The target is a hydrogenase maturation protease from unclassified Eubacteriales, or possibly one domain of it: MIKVMALGNVLMTDDGIGLKVLKEIEKSVLKVNTSIEVIYGETDFVYCLNNVCDDDIIIIVDGSYFEIKPGTVTVKSLSDCSGEFHKTSSQHQISLVDMIMDYKNNIEVYFIGIEVAIVDFGASLSDELNHMFEEICNGVLDGIKTIINSKSGGKNA

The starting design is an 88-residue helical minibinder: GTIAKMEAQMKELDEMYETVKELKNSKNPKLRRLFKFFYPLYKKAKKTLDKVKASGKKRPTKKAMFQWAKTMAAVMMHMHLIMLNANQ

This is the structural model for those sequences.
């Protein structure tokens, strides 16, 4: 099963970007393949973990902080994650990935990060990400399609 | 401001810690395991806030705020799990 999970906190400005993007593109995501499930995990990592089955492909959509241009969409494989991702991400979503890899078997995990502009208390996205919202949505959808297509035709090299 | 809101969240977390700190030695192995996952996150939240306050700046850096948002999400989730399992 392919499971697309949005993480983040909508009450922390751009930390809610993954959730808002996935809500916008959900119908398009579900049309990419017949065996896709969309999960709004938010900050409930146990809910996320309980929705992971052995042999799943997990695609995490979340805000990221890679010190690059805000709104940049980054696609990475975390299944062969080593210390390199920990160093570049400084991300606590690694905690969920560690739990998945500890408790489930044969899981592939991919990360689609959306670079945050502002993180502070607040329920609205930054103006910067709002202005780029359609572009970000298109980038995330393309990232999901690329991951899924790499599995349907064999491993994409 | 932002630091005051972080301090309010930390105060709530400190109060929650006081209610569950004895679970380190609980006879229930599930609660002991949940506490073991919770405690490092709790300490990390305190350390993050201490660093922000020690900087002397009125507004935390984007890096500190991103780290705070992610740490608080994880620690509050583990606290929720502890509370659910303690009410069995």
């Amino acid at each position: 099963m392919i499971k697309v999970m949005a993480l983040g906190n909508v009450l922390m400005t751009d930390d809610g970007i993954g959730l808002k993007v996935l809500k916008e593109i959900e119908k398009s995501v579900l049309k990419v393949n017949t065996s896709i499930e969309v999960i709004y995990g938010e900050t409930d990592f146990v809910y996320c973990l309980n929705n992971v089955c052995d042999d799943d492909i997990i695609i995490i959509v979340d805000g990221s902080y890679f010190e690059i241009k805000p709104g940049t969409v980054t696609v990475k494989s975390l299944s062969d994650c080593s210390g390199e991702f920990h160093k570049t991400s400084s991300q606590h979503q690694i905690s969920l990935v560690d739990m998945i890899m500890d408790y489930k078997n044969n899981i592939e995990v991919y990360f689609i990060g959306i670079e945050v502009a502002i993180v502070d208390f607040g329920a609205s996205l930054s103006d910067e990400l709002n202005h780029m919202f359609e572009e970000i949505c298109n980038g995330v959808l393309d990232g999901i399609k690329t991951i899924i297509n790499s599995k349907s035709g064999g491993k994409n090299a | 401001g932002t630091i005051a809101k972080m301090e309010a969240q930390m105060k709530e977390l400190d109060e929650m810690y006081e209610t569950v700190k004895e679970l380190k030695n609980s006879k229930n192995p599930k609660l002991r395991r949940l506490f073991k996952f919770f405690y490092p996150l709790y300490k990390k939240a305190k350390k993050t806030l201490d660093k922000v306050k020690a900087s002397g700046k009125k507004r935390p850096t984007k890096k500190a705020m991103f780290q705070w948002a992610k740490t608080m999400a994880a620690v509050m989730m583990h606290m929720h799990l502890i509370m659910l399992n303690a009410n069995q």

The binder's helix 3 runs from the target's Tyr65 and Val119, past the acidic Asp15 and Asp62, to the nonpolar Phe45 and Val46. Helix 1 lies against the target's Asp120 and Phe121. Each mutant is compared with the parent, the best design so far. All structures and effects on binding are computed, so treat them as plausible estimates that no experiment has checked.

## Mutant 1: F37K and A73P

The binder's Phe37, in helix 2, has no stable contact, while Ala73, in helix 3, touches the target's Thr43. With the two edits, predicted binding is improved, and this becomes the parent.

Lys37 lies against the target's Met99 and forms a salt bridge with Asp102. Pro73 keeps Thr43 and adds the target's Phe45. Proline usually strains a helix, but its ring may suit this nonpolar spot. Either edit could be responsible.

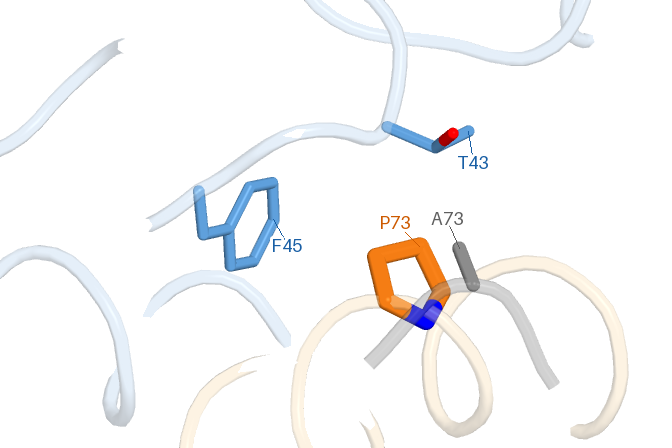
A73P beside the target's Thr43 and Phe45, with the old side chain gray, the new one orange and target residues blue. Only one of the repeated predictions is pictured each time, with dashes for its possible hydrogen bonds; the text follows the consensus of the predictions, so the two can differ.

## Mutant 2: Q67R

Gln67, in the binder's helix 3, only grazes the target's His92. Predicted binding is essentially unchanged, so the parent stays. Arg67 finds no lasting partner, suggesting that this position contributes little.

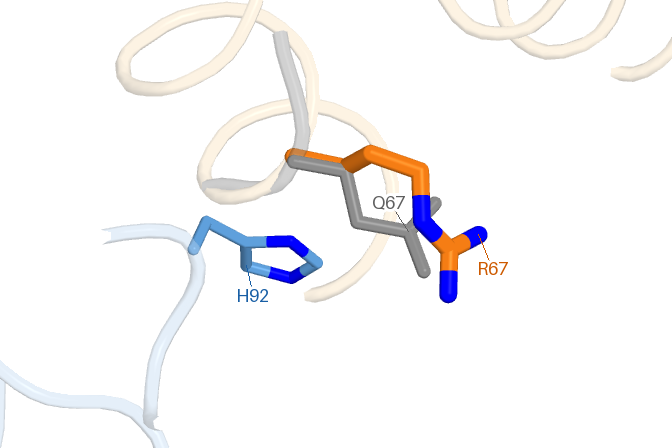
Q67R with the target's His92.

## Mutant 3: K11E and P73D

The binder's Lys11, in helix 1, is off the interface, and Pro73 rests on the target's Thr43 and Phe45. These edits are predicted to weaken binding and are dropped.

Glu11 also touches nothing. Asp73 loses Phe45 and puts a negative charge near the target's Asp15, making repulsion a likely cause.

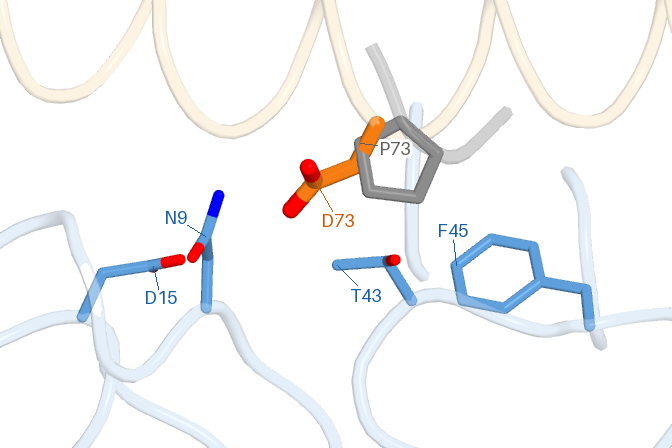
P73D among the target's Asn9, Asp15, Thr43 and Phe45.

## Mutant 4: M77L

Met77, in the binder's helix 3, spans the target's Phe45, Ser95, Leu96 and Met99. Leucine brings a predicted loss, and the parent is kept.

Leu77 retains Phe45 and Met99 and gains the target's Val46, but misses Ser95 and Leu96. Methionine's longer, flexible chain probably fits this patch better than an equally greasy branched one.

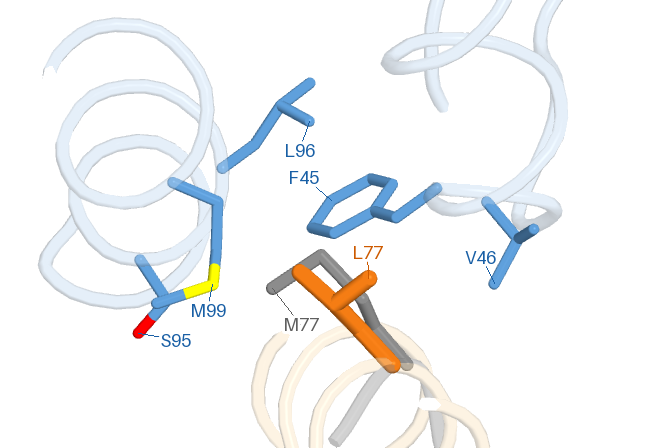
M77L with the target's Phe45, Val46, Ser95, Leu96 and Met99.

## Mutant 5: Q9T and P73V

The binder's Gln9, in helix 1, leans on the target's Phe121, and Pro73 on Thr43 and Phe45. Predicted binding is reduced, so neither edit is kept.

The shorter Thr9 hardly reaches Phe121, while Val73 trades Phe45 for the target's His92. Poorer packing against either aromatic ring could explain the result.

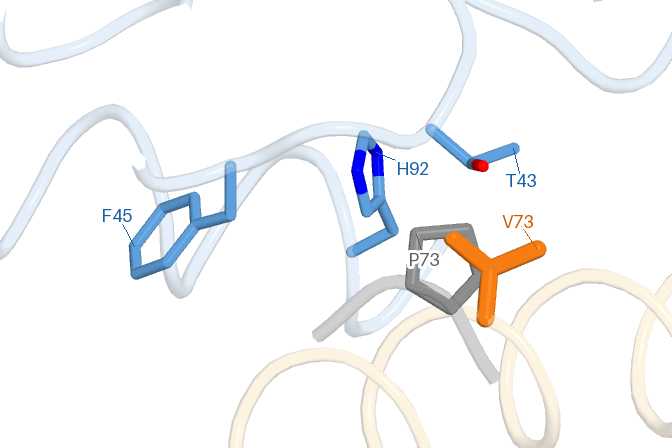
P73V with the target's Thr43, Phe45 and His92.

## Mutant 6: T2S, R33K and H78Y

The binder's Thr2 hydrogen-bonds to the target's Asp120 and touches Phe121. Arg33, in helix 2, pairs with the target's Asp102, and His78, in helix 3, skims Ser95 and Met99. The outcome is a predicted gain, making this the new parent.

Ser2 and Lys33 preserve the old contacts, although Lys37 loses its salt bridge. Tyr78 settles onto the target's Ser95 and Met99, and the binder's Leu81 also reaches Met99. Fuller coverage of that methionine is a plausible reason, but no edit is tested alone.

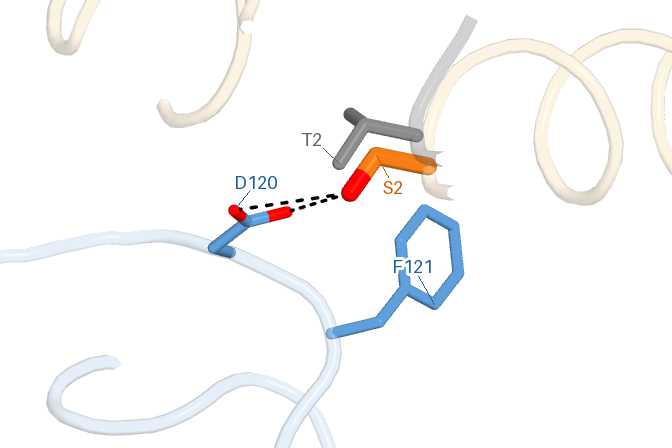
T2S beside the target's Asp120 and Phe121.

## Mutant 7: K63L, A69H and K70N

In the binder's helix 3, Lys63 touches the target's Tyr65, Ala69 sits against Asp15, and Lys70 forms salt bridges with Asp15 and Asp62. Predicted binding is sharply reduced, and the parent stands.

Leu63 still touches Tyr65, and His69 meets the target's Met12. Neutral Asn70 contacts the target's His92 but leaves the aspartates without their partner. That is the likeliest cost, though the bulk of His69 may add to it.

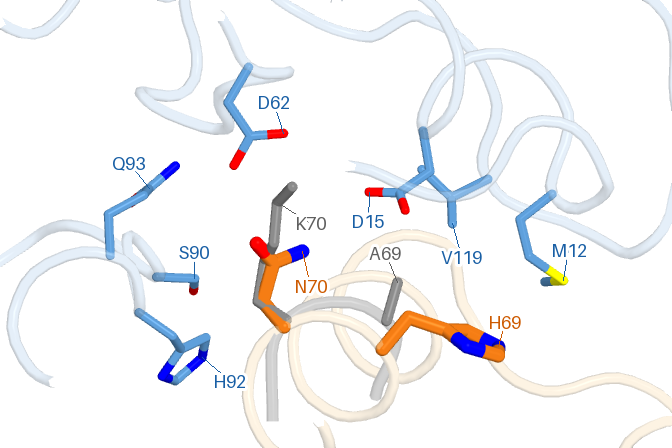
K70N and A69H amid the target's Met12, Asp15, Asp62 and His92.

## Mutant 8: F66Y, K70R and Y78F

The binder's Phe66, in helix 3, nestles among the target's Gly63, Ser64, Tyr65, Gln91, Val116 and Val119. Lys70 bridges to Asp15 and Asp62, and Tyr78 covers Ser95 and Met99. The combination is predicted to weaken binding and is set aside.

Arg70 keeps the salt bridges, and Phe78 keeps its packing. Tyr66 and Arg70 each hydrogen-bond to the backbone of the target's Gly63, but Tyr66 loses Gln91 and Val116. New hydrogen bonds may not repay a disturbed fit.

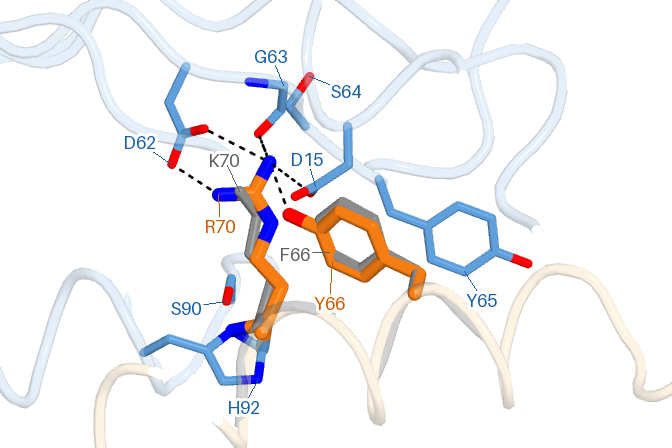
F66Y and K70R near the target's Asp15, Asp62, Gly63, Ser64 and Tyr65.

## Mutant 9: P40A

Pro40, in the binder's helix 2, makes no persistent contact with the target. Alanine is predicted to strengthen binding, and this mutant becomes the parent.

Ala40 makes no contact either, so the interface offers no explanation. Alanine may steady the helix by restoring a backbone hydrogen bond that proline cannot donate.

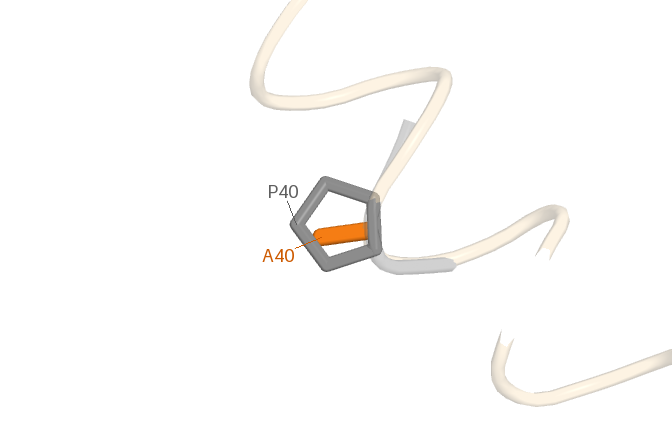
P40A, with no target residue near enough to be drawn.

## Mutant 10: L34R, R59F and K70F

The binder's Leu34, in helix 2, brushes the target's Met99. Arg59, in a loop, pairs with the target's Asp120, while Lys70 pairs with Asp15 and Asp62 and touches His92. A large predicted loss follows, and the edits are discarded.

Arg34 lies on Met99 and hydrogen-bonds to the target's Tyr103. Phe59 loses contact, and Phe70 engages only His92. The missing salt bridges probably outweigh the additions, echoing mutant 7, which also removes the charge at 70.

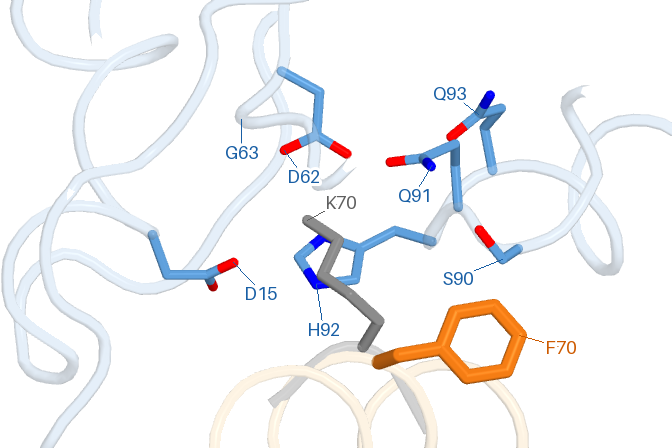
K70F with the target's Asp15, Asp62 and His92.

## Mutant 11: S2F

The binder's Ser2 hydrogen-bonds to the target's Asp120 and touches Phe121. With phenylalanine here, predicted binding is reduced, so serine stays.

Phe2 still meets Phe121 but cannot make the hydrogen bond, and the binder's Gln9 slips off Phe121. A small hydroxyl side chain, serine or threonine, seems better suited.

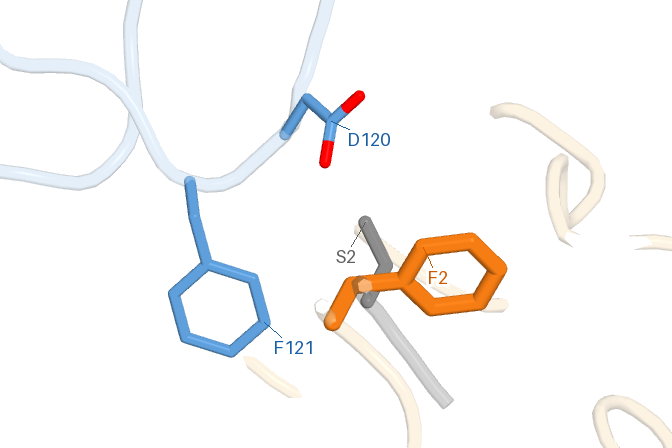
S2F beside the target's Asp120 and Phe121.

## Mutant 12: R59K and H80D

The binder's Arg59 has a salt bridge to the target's Asp120, and His80, in helix 3, rests on Val46. Predicted binding holds about level, and the parent is retained.

Lys59 and Asp80 barely reach those partners. Neither original contact therefore appears essential, which points further toward Lys70 as the main loss in mutant 10.

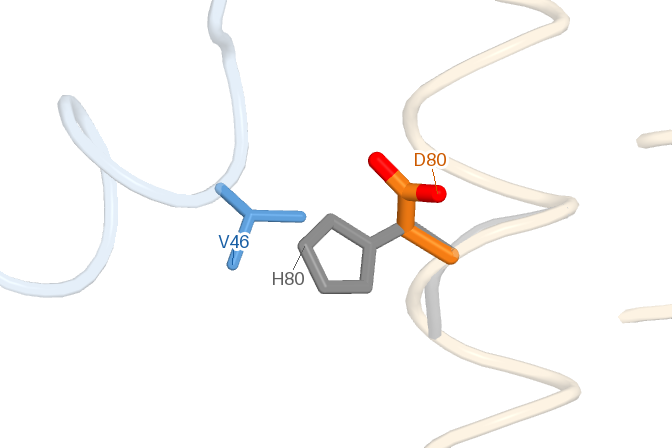
H80D next to the target's Val46.

## Mutant 13: K5E, K63S and Y78R

The binder's Lys5, in helix 1, touches the target's Phe121, Lys63 touches Tyr65, and Tyr78 covers Ser95 and Met99. These edits are predicted to weaken binding greatly and are not kept.

Glu5 and Ser63 hold their contacts, but Arg78 loses Ser95. The binder's Met77 and Leu81 also part from the target's Leu96 and Val46, respectively. Looser packing may be the cause, along with reduced positive charge on the side near the target's Asp120.

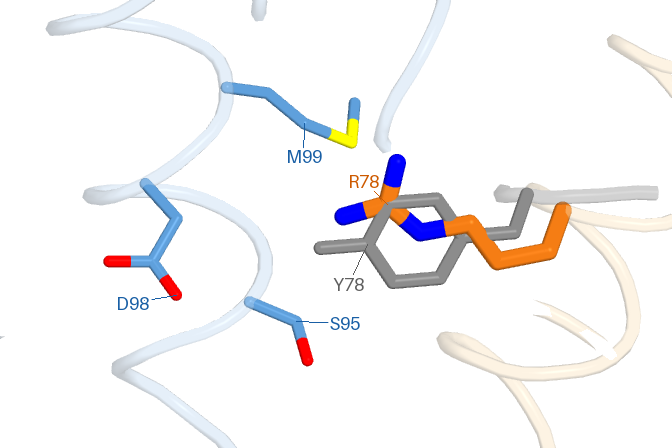
Y78R with the target's Ser95, Asp98 and Met99.

## Mutant 14: K33R and A69G

The binder's Lys33 pairs with the target's Asp102, and Ala69 touches Met12. The result is a predicted loss, leaving the parent in place.

Neither new residue holds a contact, and the binder's Lys62 stops packing against the target's Val116 and Ala117. Arginine at 33 reaches Asp102 in an earlier parent, so suspicion falls more on glycine, which removes a methyl group and tends to loosen helices.

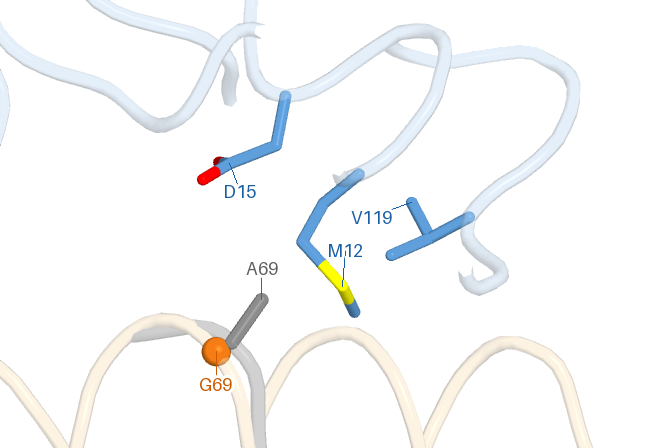
A69G with the target's Met12, Asp15 and Val119.

## Mutant 15: W68V and A69V

In the binder's helix 3, Trp68 just grazes the target's Phe121, and Ala69 touches Met12. Predicted binding is reduced, and the parent carries on.

Val68 makes no contact, while Val69 meets the target's Met12, Asp15 and Val119. Despite added contacts elsewhere too, the binder's Met6 and Gln9 leave Phe121. Crowding at 69, or loss of support from the large tryptophan, may shift the helices.

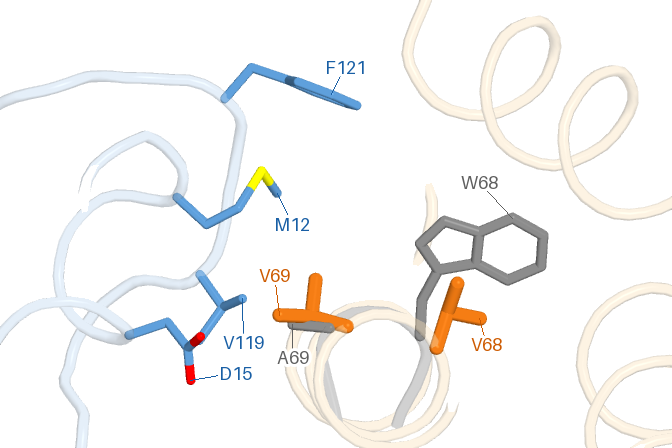
A69V and W68V with the target's Met12, Asp15, Val119 and Phe121.

## Mutant 16: L34W and M65I

The binder's Leu34 lightly touches the target's Met99, and Met65, in helix 3, spans Val119 and Phe121. The pair gives a predicted loss and is dropped.

Trp34 gains firmer contact with Met99, but Ile65 reaches only Val119. As at 77, a shorter, branched replacement may lack methionine's reach, though the tryptophan could share the blame.

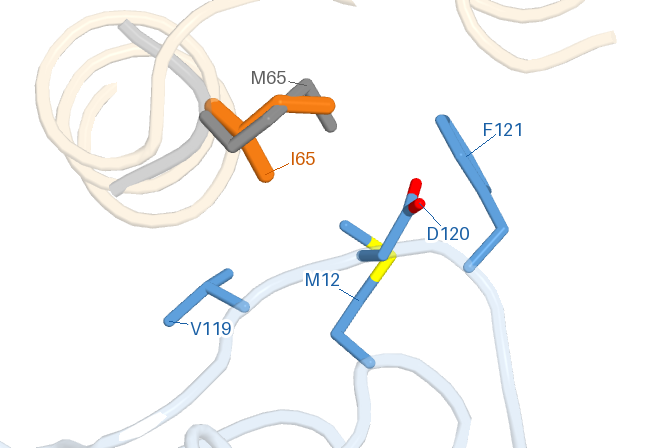
M65I with the target's Met12, Val119, Asp120 and Phe121.

## What the predictions favor

The best design is mutant 9, which carries T2S, R33K, F37K, P40A, A73P and H78Y. Its modelled interface is confident, and its predicted binding is greatly improved over the start.

Its sequence is: GSIAKMEAQMKELDEMYETVKELKNSKNPKLRKLFKKFYALYKKAKKTLDKVKASGKKRPTKKAMFQWAKTMPAVMMYMHLIMLNANQ

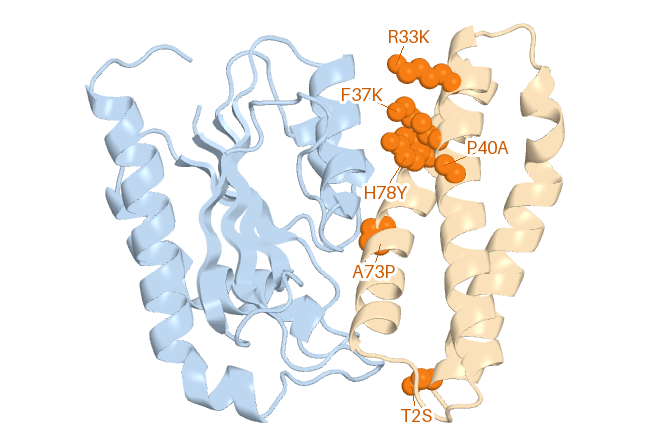
The final complex, with the target pale blue, the binder pale orange and side chains that differ from the start as orange spheres.

The predictions favor a binder anchored by helix 3. At its center, they favor a positive side chain, Lys70, facing the target's Asp15 and Asp62. Around it, the binder's Phe66 fills the space by the target's Tyr65, Val116 and Val119, the small Ala69 meets Met12, and Pro73 fits against Thr43 and Phe45. Flexible methionines suit binder positions 65 and 77, and the aromatic Tyr78, with Leu81, covers the target's Met99.

At the edges, the models favor a small hydrogen-bond donor at binder position 2 for the target's Asp120, helix 1 packed against Phe121, and Lys33 opposite Asp102. Away from the interface, alanine is preferred to proline at binder position 40.

The predictions argue against a neutral residue at 70, an acid at 73, glycine or extra bulk at 69, a large nonpolar residue at 2, and branched replacements at 65 and 77. The preferences at 2, 40 and 77 rest on single edits, while the rest are less certain because they come from combined ones.